# A helical minibinder against a thioredoxin family protein

Target, a thioredoxin family protein from Chitinophagaceae: MYYDEYRRLIDAFLMVGKSTAKRESESLVEYSKLNVVRMNRLDKTTEIIPELRERISEISAPQTWLVLTEGWCGDAAQIVPVLNKIAELNSNIQLKFLLRDEHLELMNQYLTNGKSQSIPKLVVLDEHNNELFNWGPRPHALQELFYHMKANAMNNDSIKEEIHKWYAKDKTVSIQKDLLALLQDSL
Starting binder, a 94-residue minibinder: NDDDENLDLDEVEELIEILIERLIRQEMGDPEIMRLVRQLQRALNRASDTGKIADMKRVVEILEQLAEVAPKSRKELRKAARLLRRKIAEKEAQ

Modelled complex:
Amino acid sequence: MYYDEYRRLIDAFLMVGKSTAKRESESLVEYSKLNVVRMNRLDKTTEIIPELRERISEISAPQTWLVLTEGWCGDAAQIVPVLNKIAELNSNIQLKFLLRDEHLELMNQYLTNGKSQSIPKLVVLDEHNNELFNWGPRPHALQELFYHMKANAMNNDSIKEEIHKWYAKDKTVSIQKDLLALLQDSL
Amino acid sequence: NDDDENLDLDEVEELIEILIERLIRQEMGDPEIMRLVRQLQRALNRASDTGKIADMKRVVEILEQLAEVAPKSRKELRKAARLLRRKIAEKEAQ
């Protein structure tokens, strides 16, 4: 599904008191509502850095940017609007979204550290459906901080709060720099 | 702390979003608090959308109302309100 369809799907679930999760959970519904606020803000404030804008303009053949995501995922809310802003720069990029829980066979091909079904997960395909690269669930710098926090036995709620503080300070720059490096390496 | 005192408006908004998420976890069983939390979510989204001082002031009002009825988060709610008031004052001075 395209970005607007993904956002409308989230809104439609929320209208009937649900998130995109298969299981009913009042907490996931409220988290999904909060993630809509985050995505609305990032849709307006995200600015693509000049180096990435230039690299994206050089893409001359069709690419599919496939994202495994869920409406309740906080990392996805911080990342998905940025991916949409990038895709808007070049019509050769077709950005498409899949719900993780509906595509577990695909998700299992892109496990984080060979173990976790962590989302968001971006898979970038050329016009022949060959993988150019994959990326996720987080910018490299944030993922290293996450492992550090886990190693120090921080509780999961505190880790989540620190992750969102990190995104706010980073201003989407690390997401963009990670993707720029991967795009440059895929030449 | 001192790092929080230097936050920009987007960072203050994310701090408020973090507090909303914490209140959801801690206060789901309290209808009065959750009513104010849902009002805060809507007011924050409106303020972010419009950028208007009046909408930002509405967010401050709800933060202060929550601080009166949510003792577990009272200190952080009052801190968020103070930080947002500072951003309002900066915007009024422009």

The target sequence may be only one domain of the protein. Everything said here about structure and binding was computed, and none of it was measured.

The site lies mostly on target helices. One stretch, from Glu26 to Thr45, mixes nonpolar residues (Leu34, Val36, Val37) with basic ones (Lys33, Arg38, Arg41, Lys44). Another, from Asp157 to Lys169, carries both charges, and the loop residue Lys171 lies just beyond it. The starting binder meets this surface with its second and third helices and the loops beside them.

## Binder helix 3 over target Lys33 and Leu34

Trial 1 tests the mutation glutamine 41 to asparagine, which is predicted to weaken binding to the target greatly. Gln41 of the binder only grazes target Glu30, Lys33, Leu34 and Val37. Asn41 hydrogen-bonds to the backbone of Lys33, but elsewhere binder Asp8 loses its salt bridge with target Lys171, and binder Glu14 loses one with Arg38. The shorter side chain may cover this patch less well, though the contacts don't fully explain so large a drop. The starting design remains the best design so far.

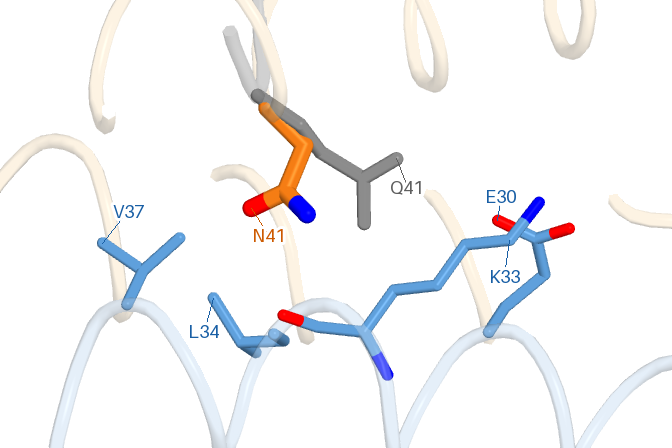
Glutamine 41 to asparagine, with the old side chain in gray, the new one in orange and target residues Glu30, Lys33, Leu34 and Val37 in blue. Here and below, any dashes link polar atoms that lie close in one sampled model; some don't hold up in repeat predictions, and the text doesn't count them.

## The target-facing side of binder helix 2

Trial 2 combines aspartate 8 to glutamate, isoleucine 18 to threonine and glutamate 21 to glycine. In the event of these mutations, affinity for the target will probably fall sharply. Ile18 had packed against target Glu161, His164 and Lys165, and Glu21 had paired with Arg38 and Lys160. In a changed pose, Glu8 and Thr18 hold no steady contact and Gly21 just brushes target Phe13. Losing a nonpolar side chain and a charged one plausibly hurts, but the mutations can't be separated. The starting design stands.

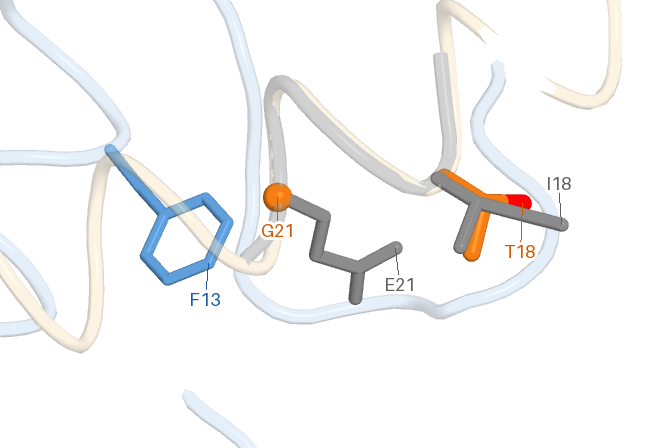
Isoleucine 18 to threonine and glutamate 21 to glycine, with the old binder laid onto the new pose and target Phe13 drawn.

Trial 3 puts glutamate 17 to lysine and arginine 38 to tyrosine on the binder: predicted binding is far down against the best design so far. Glu17 had bridged target Arg38 and Arg41, while binder Arg38, on helix 3, had bridged target Glu30. The new pose is too uncertain for its contacts to be read. Lysine facing two arginines would be expected to repel them, but the blame can't be divided between the two mutations. The starting design is kept.

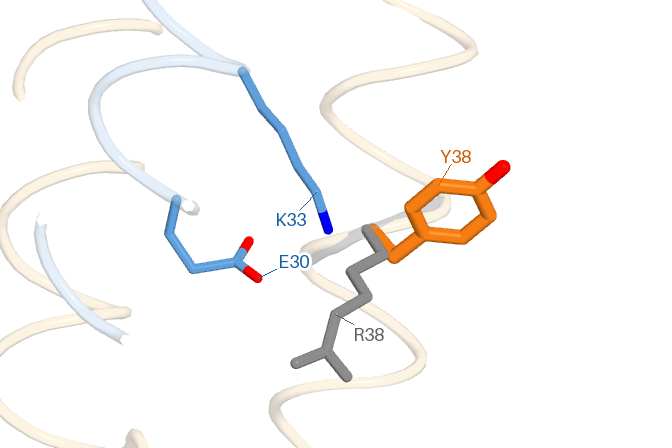
Arginine 38 to tyrosine, with the variant laid onto the earlier design's pose and target Glu30 and Lys33 drawn.

Trial 4 places glutamate 14 to lysine and glutamate 17 to aspartate in the binder: likely a much poorer binder than the best design so far. Both glutamates had bridged target Arg38 and Arg41, and Glu14 also hydrogen-bonded to Gln78. The pose shifts, leaving Lys14 without a steady partner and Asp17 paired with target Lys18 instead. Reversing the charge at 14 probably works against this basic patch, though the pair was tested only together. The starting design carries on.

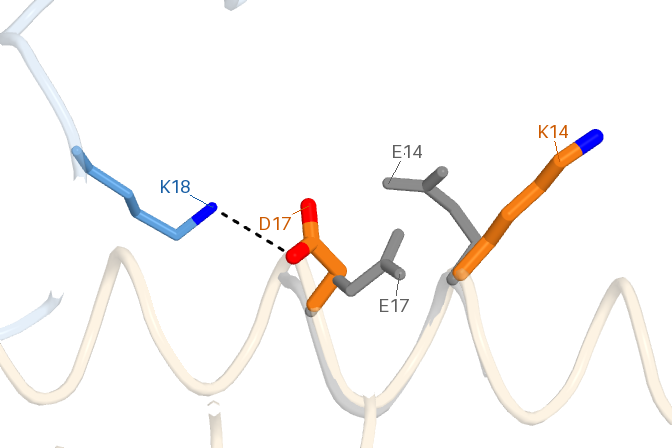
Glutamate 14 to lysine and glutamate 17 to aspartate, with the old binder laid onto the new pose and target Lys18 drawn.

Consider trial 5, arginine 22 to leucine, which is predicted to worsen binding badly. Binder Arg22 had formed a salt bridge with target Glu161, and Leu22 makes no steady contact in its place. Binder Glu14 also loses its bridge with Arg38 and its hydrogen bond to Gln78. The likely reason is simple: leucine has no charge to offer an acidic partner. The starting design still leads.

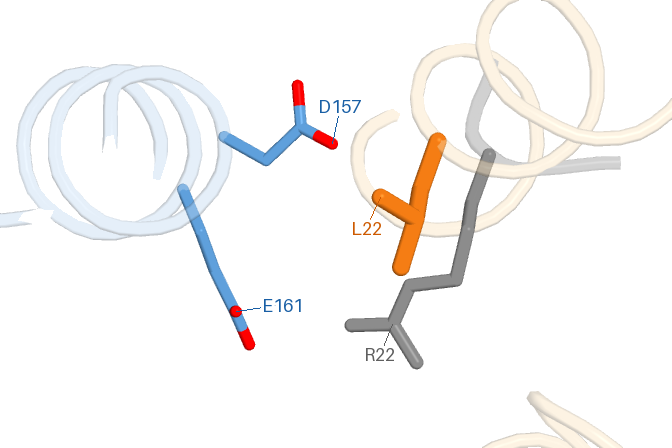
Arginine 22 to leucine, with target Asp157 and Glu161 drawn.

Trial 6 joins aspartate 3 to glutamate, glutamate 11 to leucine and arginine 38 to tyrosine, a set predicted to weaken binding to the target greatly. Asp3 had no steady contact to lose, Glu11 had packed against target Ala168, and binder Arg38 had bridged target Glu30. No reliable pose emerges, so the new contacts are unknown. Loss of the positive charge at 38 may contribute, but nothing here isolates it. The best design so far is unchanged.

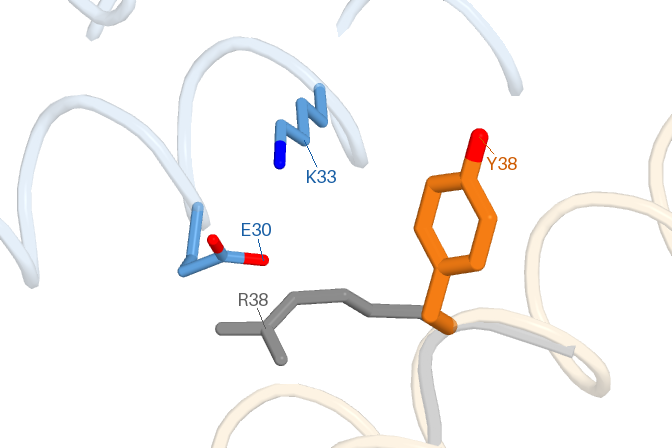
Arginine 38 to tyrosine, with the variant laid onto the earlier design's pose and target Glu30 and Lys33 drawn.

Trial 7 pairs glutamate 11 to lysine with isoleucine 18 to tyrosine. In the event of both, affinity for the target will probably drop a long way. Glu11 had touched target Ala168, and Ile18 had packed on Glu161, His164 and Lys165. In the altered pose neither Lys11 nor Tyr18 keeps a steady contact. Tyrosine's bulk may not fit where isoleucine sat, though Lys11 could equally be at fault. The starting design is retained.

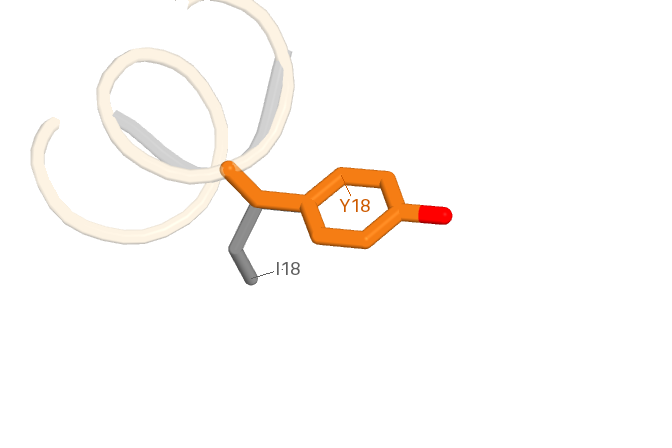
Isoleucine 18 to tyrosine, with the old binder laid onto the new pose and no target residue close enough to be drawn.

## Binder positions 11 and 45, at target Ala168 and Asn40

Trial 8 puts glutamate 11 to phenylalanine and asparagine 45 to phenylalanine on the binder: predicted binding is down against the best design so far. Phe11 packs on target Ala168 and Lys169, and Phe45 on Val36 and Val37, so both rings find neighbors. Yet Asn45's hydrogen bond to target Asn40 is gone, as is binder Glu14's to Gln78. Added nonpolar contact perhaps doesn't repay the lost polar ones. The starting design holds its place.

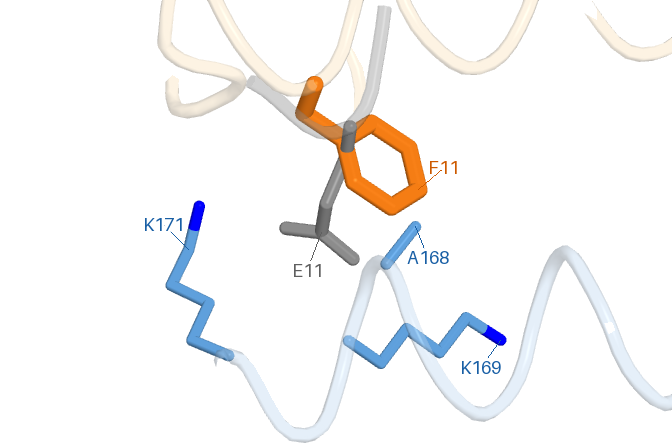
Glutamate 11 to phenylalanine, with target Ala168, Lys169 and Lys171 drawn.

Trial 9 places glutamate 11 to glutamine, isoleucine 20 to methionine and asparagine 45 to glutamine in the binder: likely a better binder than the best design so far. Gln11 hydrogen-bonds to the backbone of target Ala168 and reaches Lys171. Met20 keeps Ile20's packing on Leu34, and Gln45 keeps the hydrogen bond to Asn40 while also packing on it. Longer polar side chains at 11 and 45 plausibly help, but the three mutations share the credit. This triple mutant becomes the best design so far.

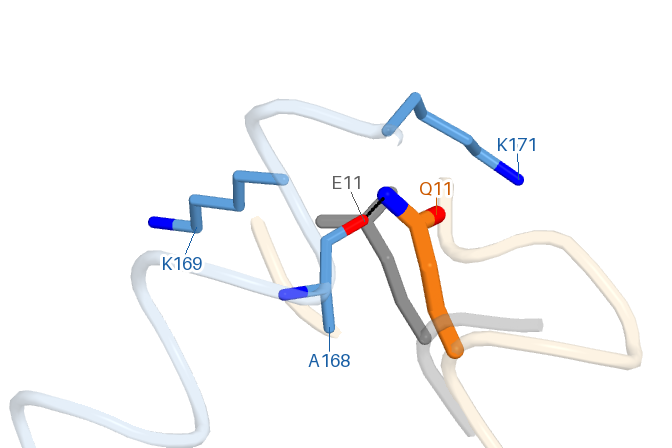
Glutamate 11 to glutamine, with target Ala168, Lys169 and Lys171 drawn.

## The loop and helix 3 near target Glu26 to Glu30

Consider trial 10, methionine 28 to phenylalanine, which is predicted to worsen binding badly. Met28, in the loop after binder helix 2, packs on target Glu26 and Ser27, whereas Phe28 keeps only Glu26. Nearby, binder Met34 loses its packing on Glu30 and binder Arg38 its bridge with Glu26. The rigid ring probably suits this spot less than flexible methionine. The triple mutant remains the best design so far.

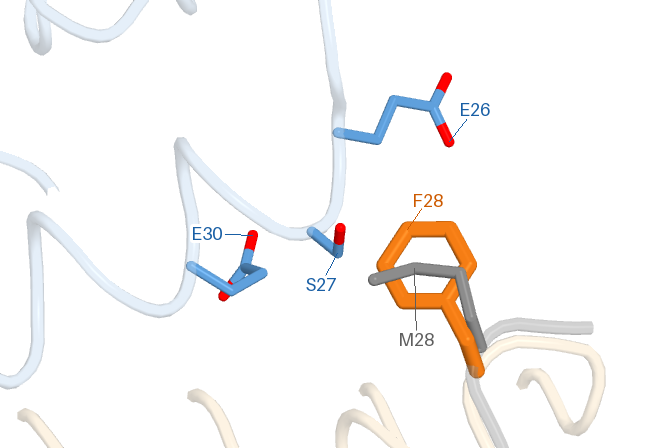
Methionine 28 to phenylalanine, with target Glu26, Ser27 and Glu30 drawn.

Trial 11 brings together aspartate 10 to alanine, glutamate 21 to glutamine and methionine 34 to phenylalanine, which are predicted to weaken binding to the target greatly. Asp10 had packed on target Arg41, Glu21 had bridged Arg38 while packing on Tyr31 and Leu34, and Met34 had packed on Glu30. The modelled pose is unreliable, so no new contacts can be described. Removing two negative charges near target arginines is a plausible cause, but not a proven one. The triple mutant is kept.

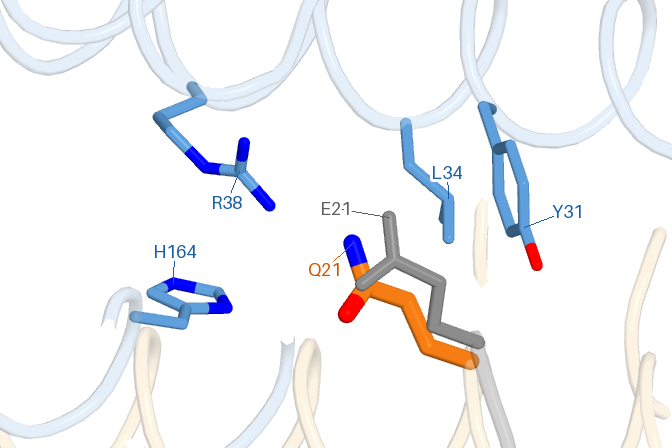
Glutamate 21 to glutamine, with target Tyr31, Leu34, Arg38 and His164 drawn.

## The start of binder helix 2, at target Arg41 and Thr45

Trial 12 tests aspartate 10 to glutamate with glutamate 14 to glutamine. In the event of both, affinity for the target will probably increase. Glu10 bridges target Arg41 and hydrogen-bonds to Thr45, where Asp10 only packed on Arg41. Gln14 gives up Glu14's salt bridges with Arg38 and Arg41 but still packs on Arg41 and Ala168. The longer acid at 10 may make up for the charge lost at 14, though neither mutation was tried alone. Both are carried forward in the new best design so far.

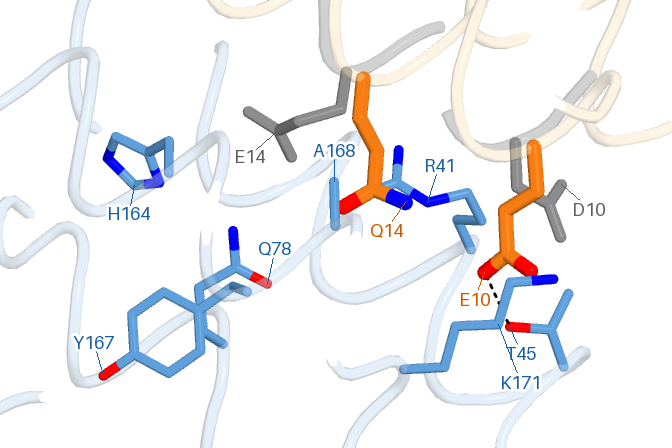
Aspartate 10 to glutamate and glutamate 14 to glutamine, with target Arg41, Thr45, Gln78, His164, Tyr167, Ala168 and Lys171 drawn.

## The binder's loops and helix 2, from target Lys171 to Glu26

Trial 13 puts aspartate 8 to glutamine and methionine 28 to asparagine on the binder: predicted binding is far down against the best design so far. Asp8's salt bridge with target Lys171 gives way to a hydrogen bond from Gln8. Met28 had packed on Glu26, Ser27 and Glu30, and Asn28 merely grazes Ser27. Lost charge at 8 and lost nonpolar bulk at 28 both plausibly matter, in unknown shares. The design from trial 12 stays in front.

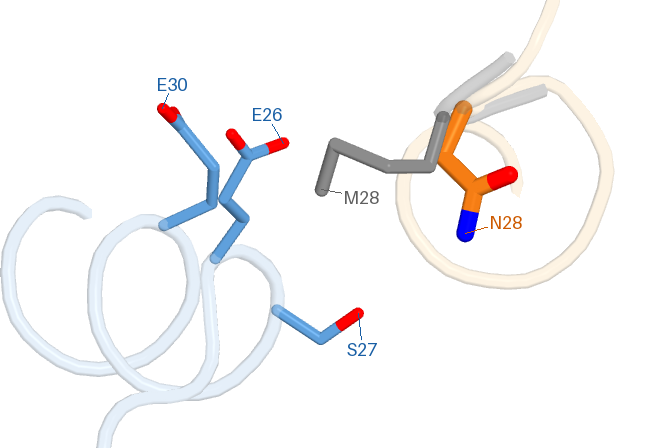
Methionine 28 to asparagine, with target Glu26, Ser27 and Glu30 drawn.

Trial 14 places glutamate 10 to aspartate, glutamate 21 to proline and arginine 25 to lysine in the binder: likely a much poorer binder than the best design so far. Glu10 had held target Arg41 and Thr45, Glu21 had bridged Arg38, and Arg25 had bridged Asp157 and Glu161. The pose can't be trusted, so the replacements' contacts stay unknown. Proline within a helix tends to disrupt it, which makes it a natural suspect, though not an isolated one. The trial 12 design continues.

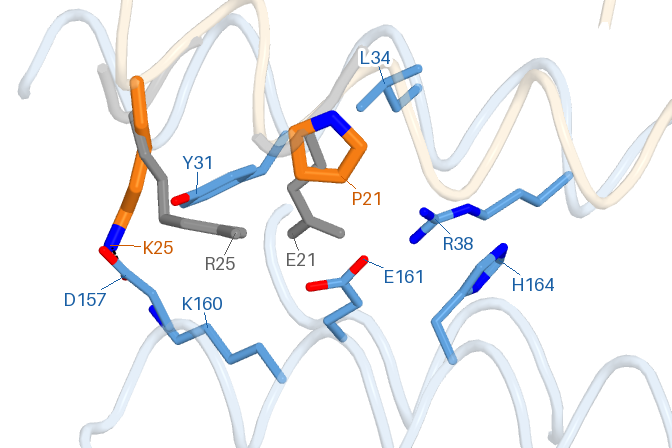
Glutamate 21 to proline and arginine 25 to lysine, with target Tyr31, Leu34, Arg38, Asp157, Lys160, Glu161 and His164 drawn.

Consider trial 15, aspartate 8 to asparagine, which is predicted to worsen binding. Asp8 bridges target Lys171, while Asn8, close to it in size, hardly meets that lysine. Binder Gln11 also stops packing on Lys171. With size nearly constant, the missing negative charge is the likeliest reason. The trial 12 design is still the best design so far.

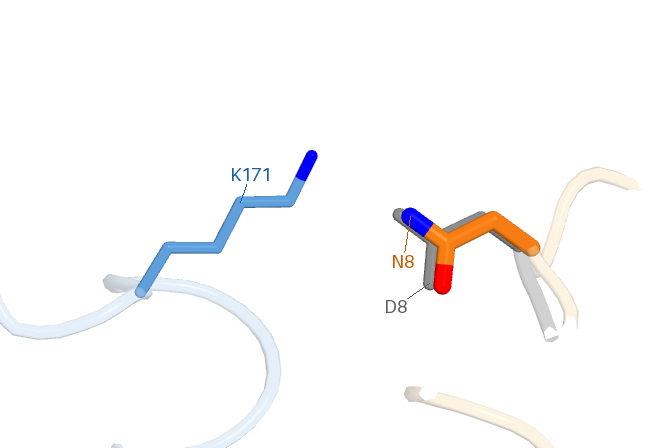
Aspartate 8 to asparagine, with target Lys171 drawn.

## Binder position 41, between target Lys33 and Val37

Trial 16 tests glutamine 41 to methionine, which is predicted to strengthen binding to the target. Gln41 had packed on target Val37, while Met41 packs on Lys33 and Leu34. Binder Met20 also gains packing on Leu34, although binder Gln45 loses its contact with Val37. A longer, nonpolar side chain probably suits this patch better. The mutation is carried forward.

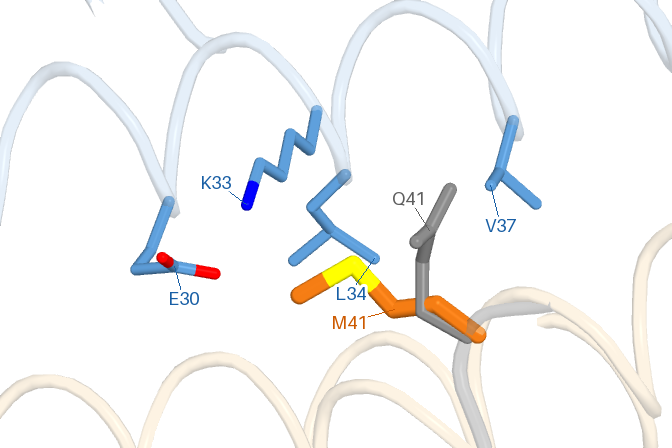
Glutamine 41 to methionine, with target Glu30, Lys33, Leu34 and Val37 drawn.

## The final design

The last trial's design is the overall best, and is predicted to bind much better than the start. It carries six mutations: Glu10, Gln11, Gln14, Met20, Met41 and Gln45.

Final binder: NDDDENLDLEQVEQLIEILMERLIRQEMGDPEIMRLVRQLMRALQRASDTGKIADMKRVVEILEQLAEVAPKSRKELRKAARLLRRKIAEKEAQ

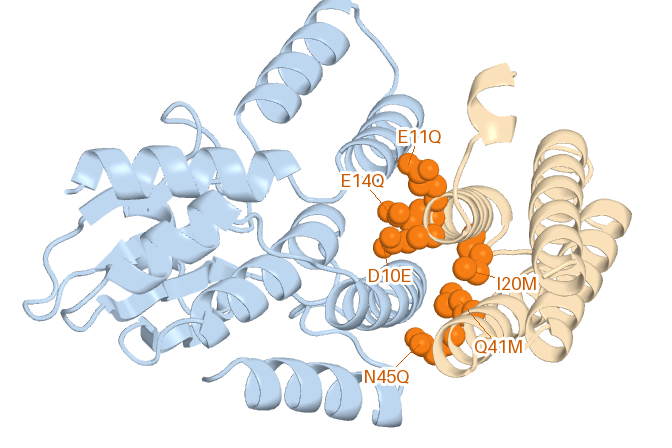
The whole final complex, with the target in pale blue, the binder in pale orange and the side chains that differ from the start as orange spheres.

## What this target wants from a binder

The predictions favor negative charge where the binder faces the target's basic residues. Asp8 pairs with Lys171, and losing its charge alone costs predicted affinity. Glu10, Glu17 and Glu21 serve Arg38 and Arg41, and replacements there fared badly, though always in company. Position 14 is looser: glutamine is accepted alongside Glu10, whereas lysine sat in a losing pair.

They favor positive charge opposite the target's acids. Arg22, facing Glu161, is the clearest case, since leucine alone is costly. Arg25 and Arg38 look similar, but their replacements were never tested singly.

Nonpolar side chains belong at 18, 20, 28, 34 and 41. Flexible methionine is favored over phenylalanine at 28, and at 41 methionine beats glutamine, which beats asparagine. Isoleucine at 18 looks worth keeping, with less certainty. At 11 and 45, glutamine appears in a winning set and phenylalanine in a losing one.

What the predictions advise against is reversing charge on helix 2, placing proline within it, or trading a salt bridge for a merely similar shape.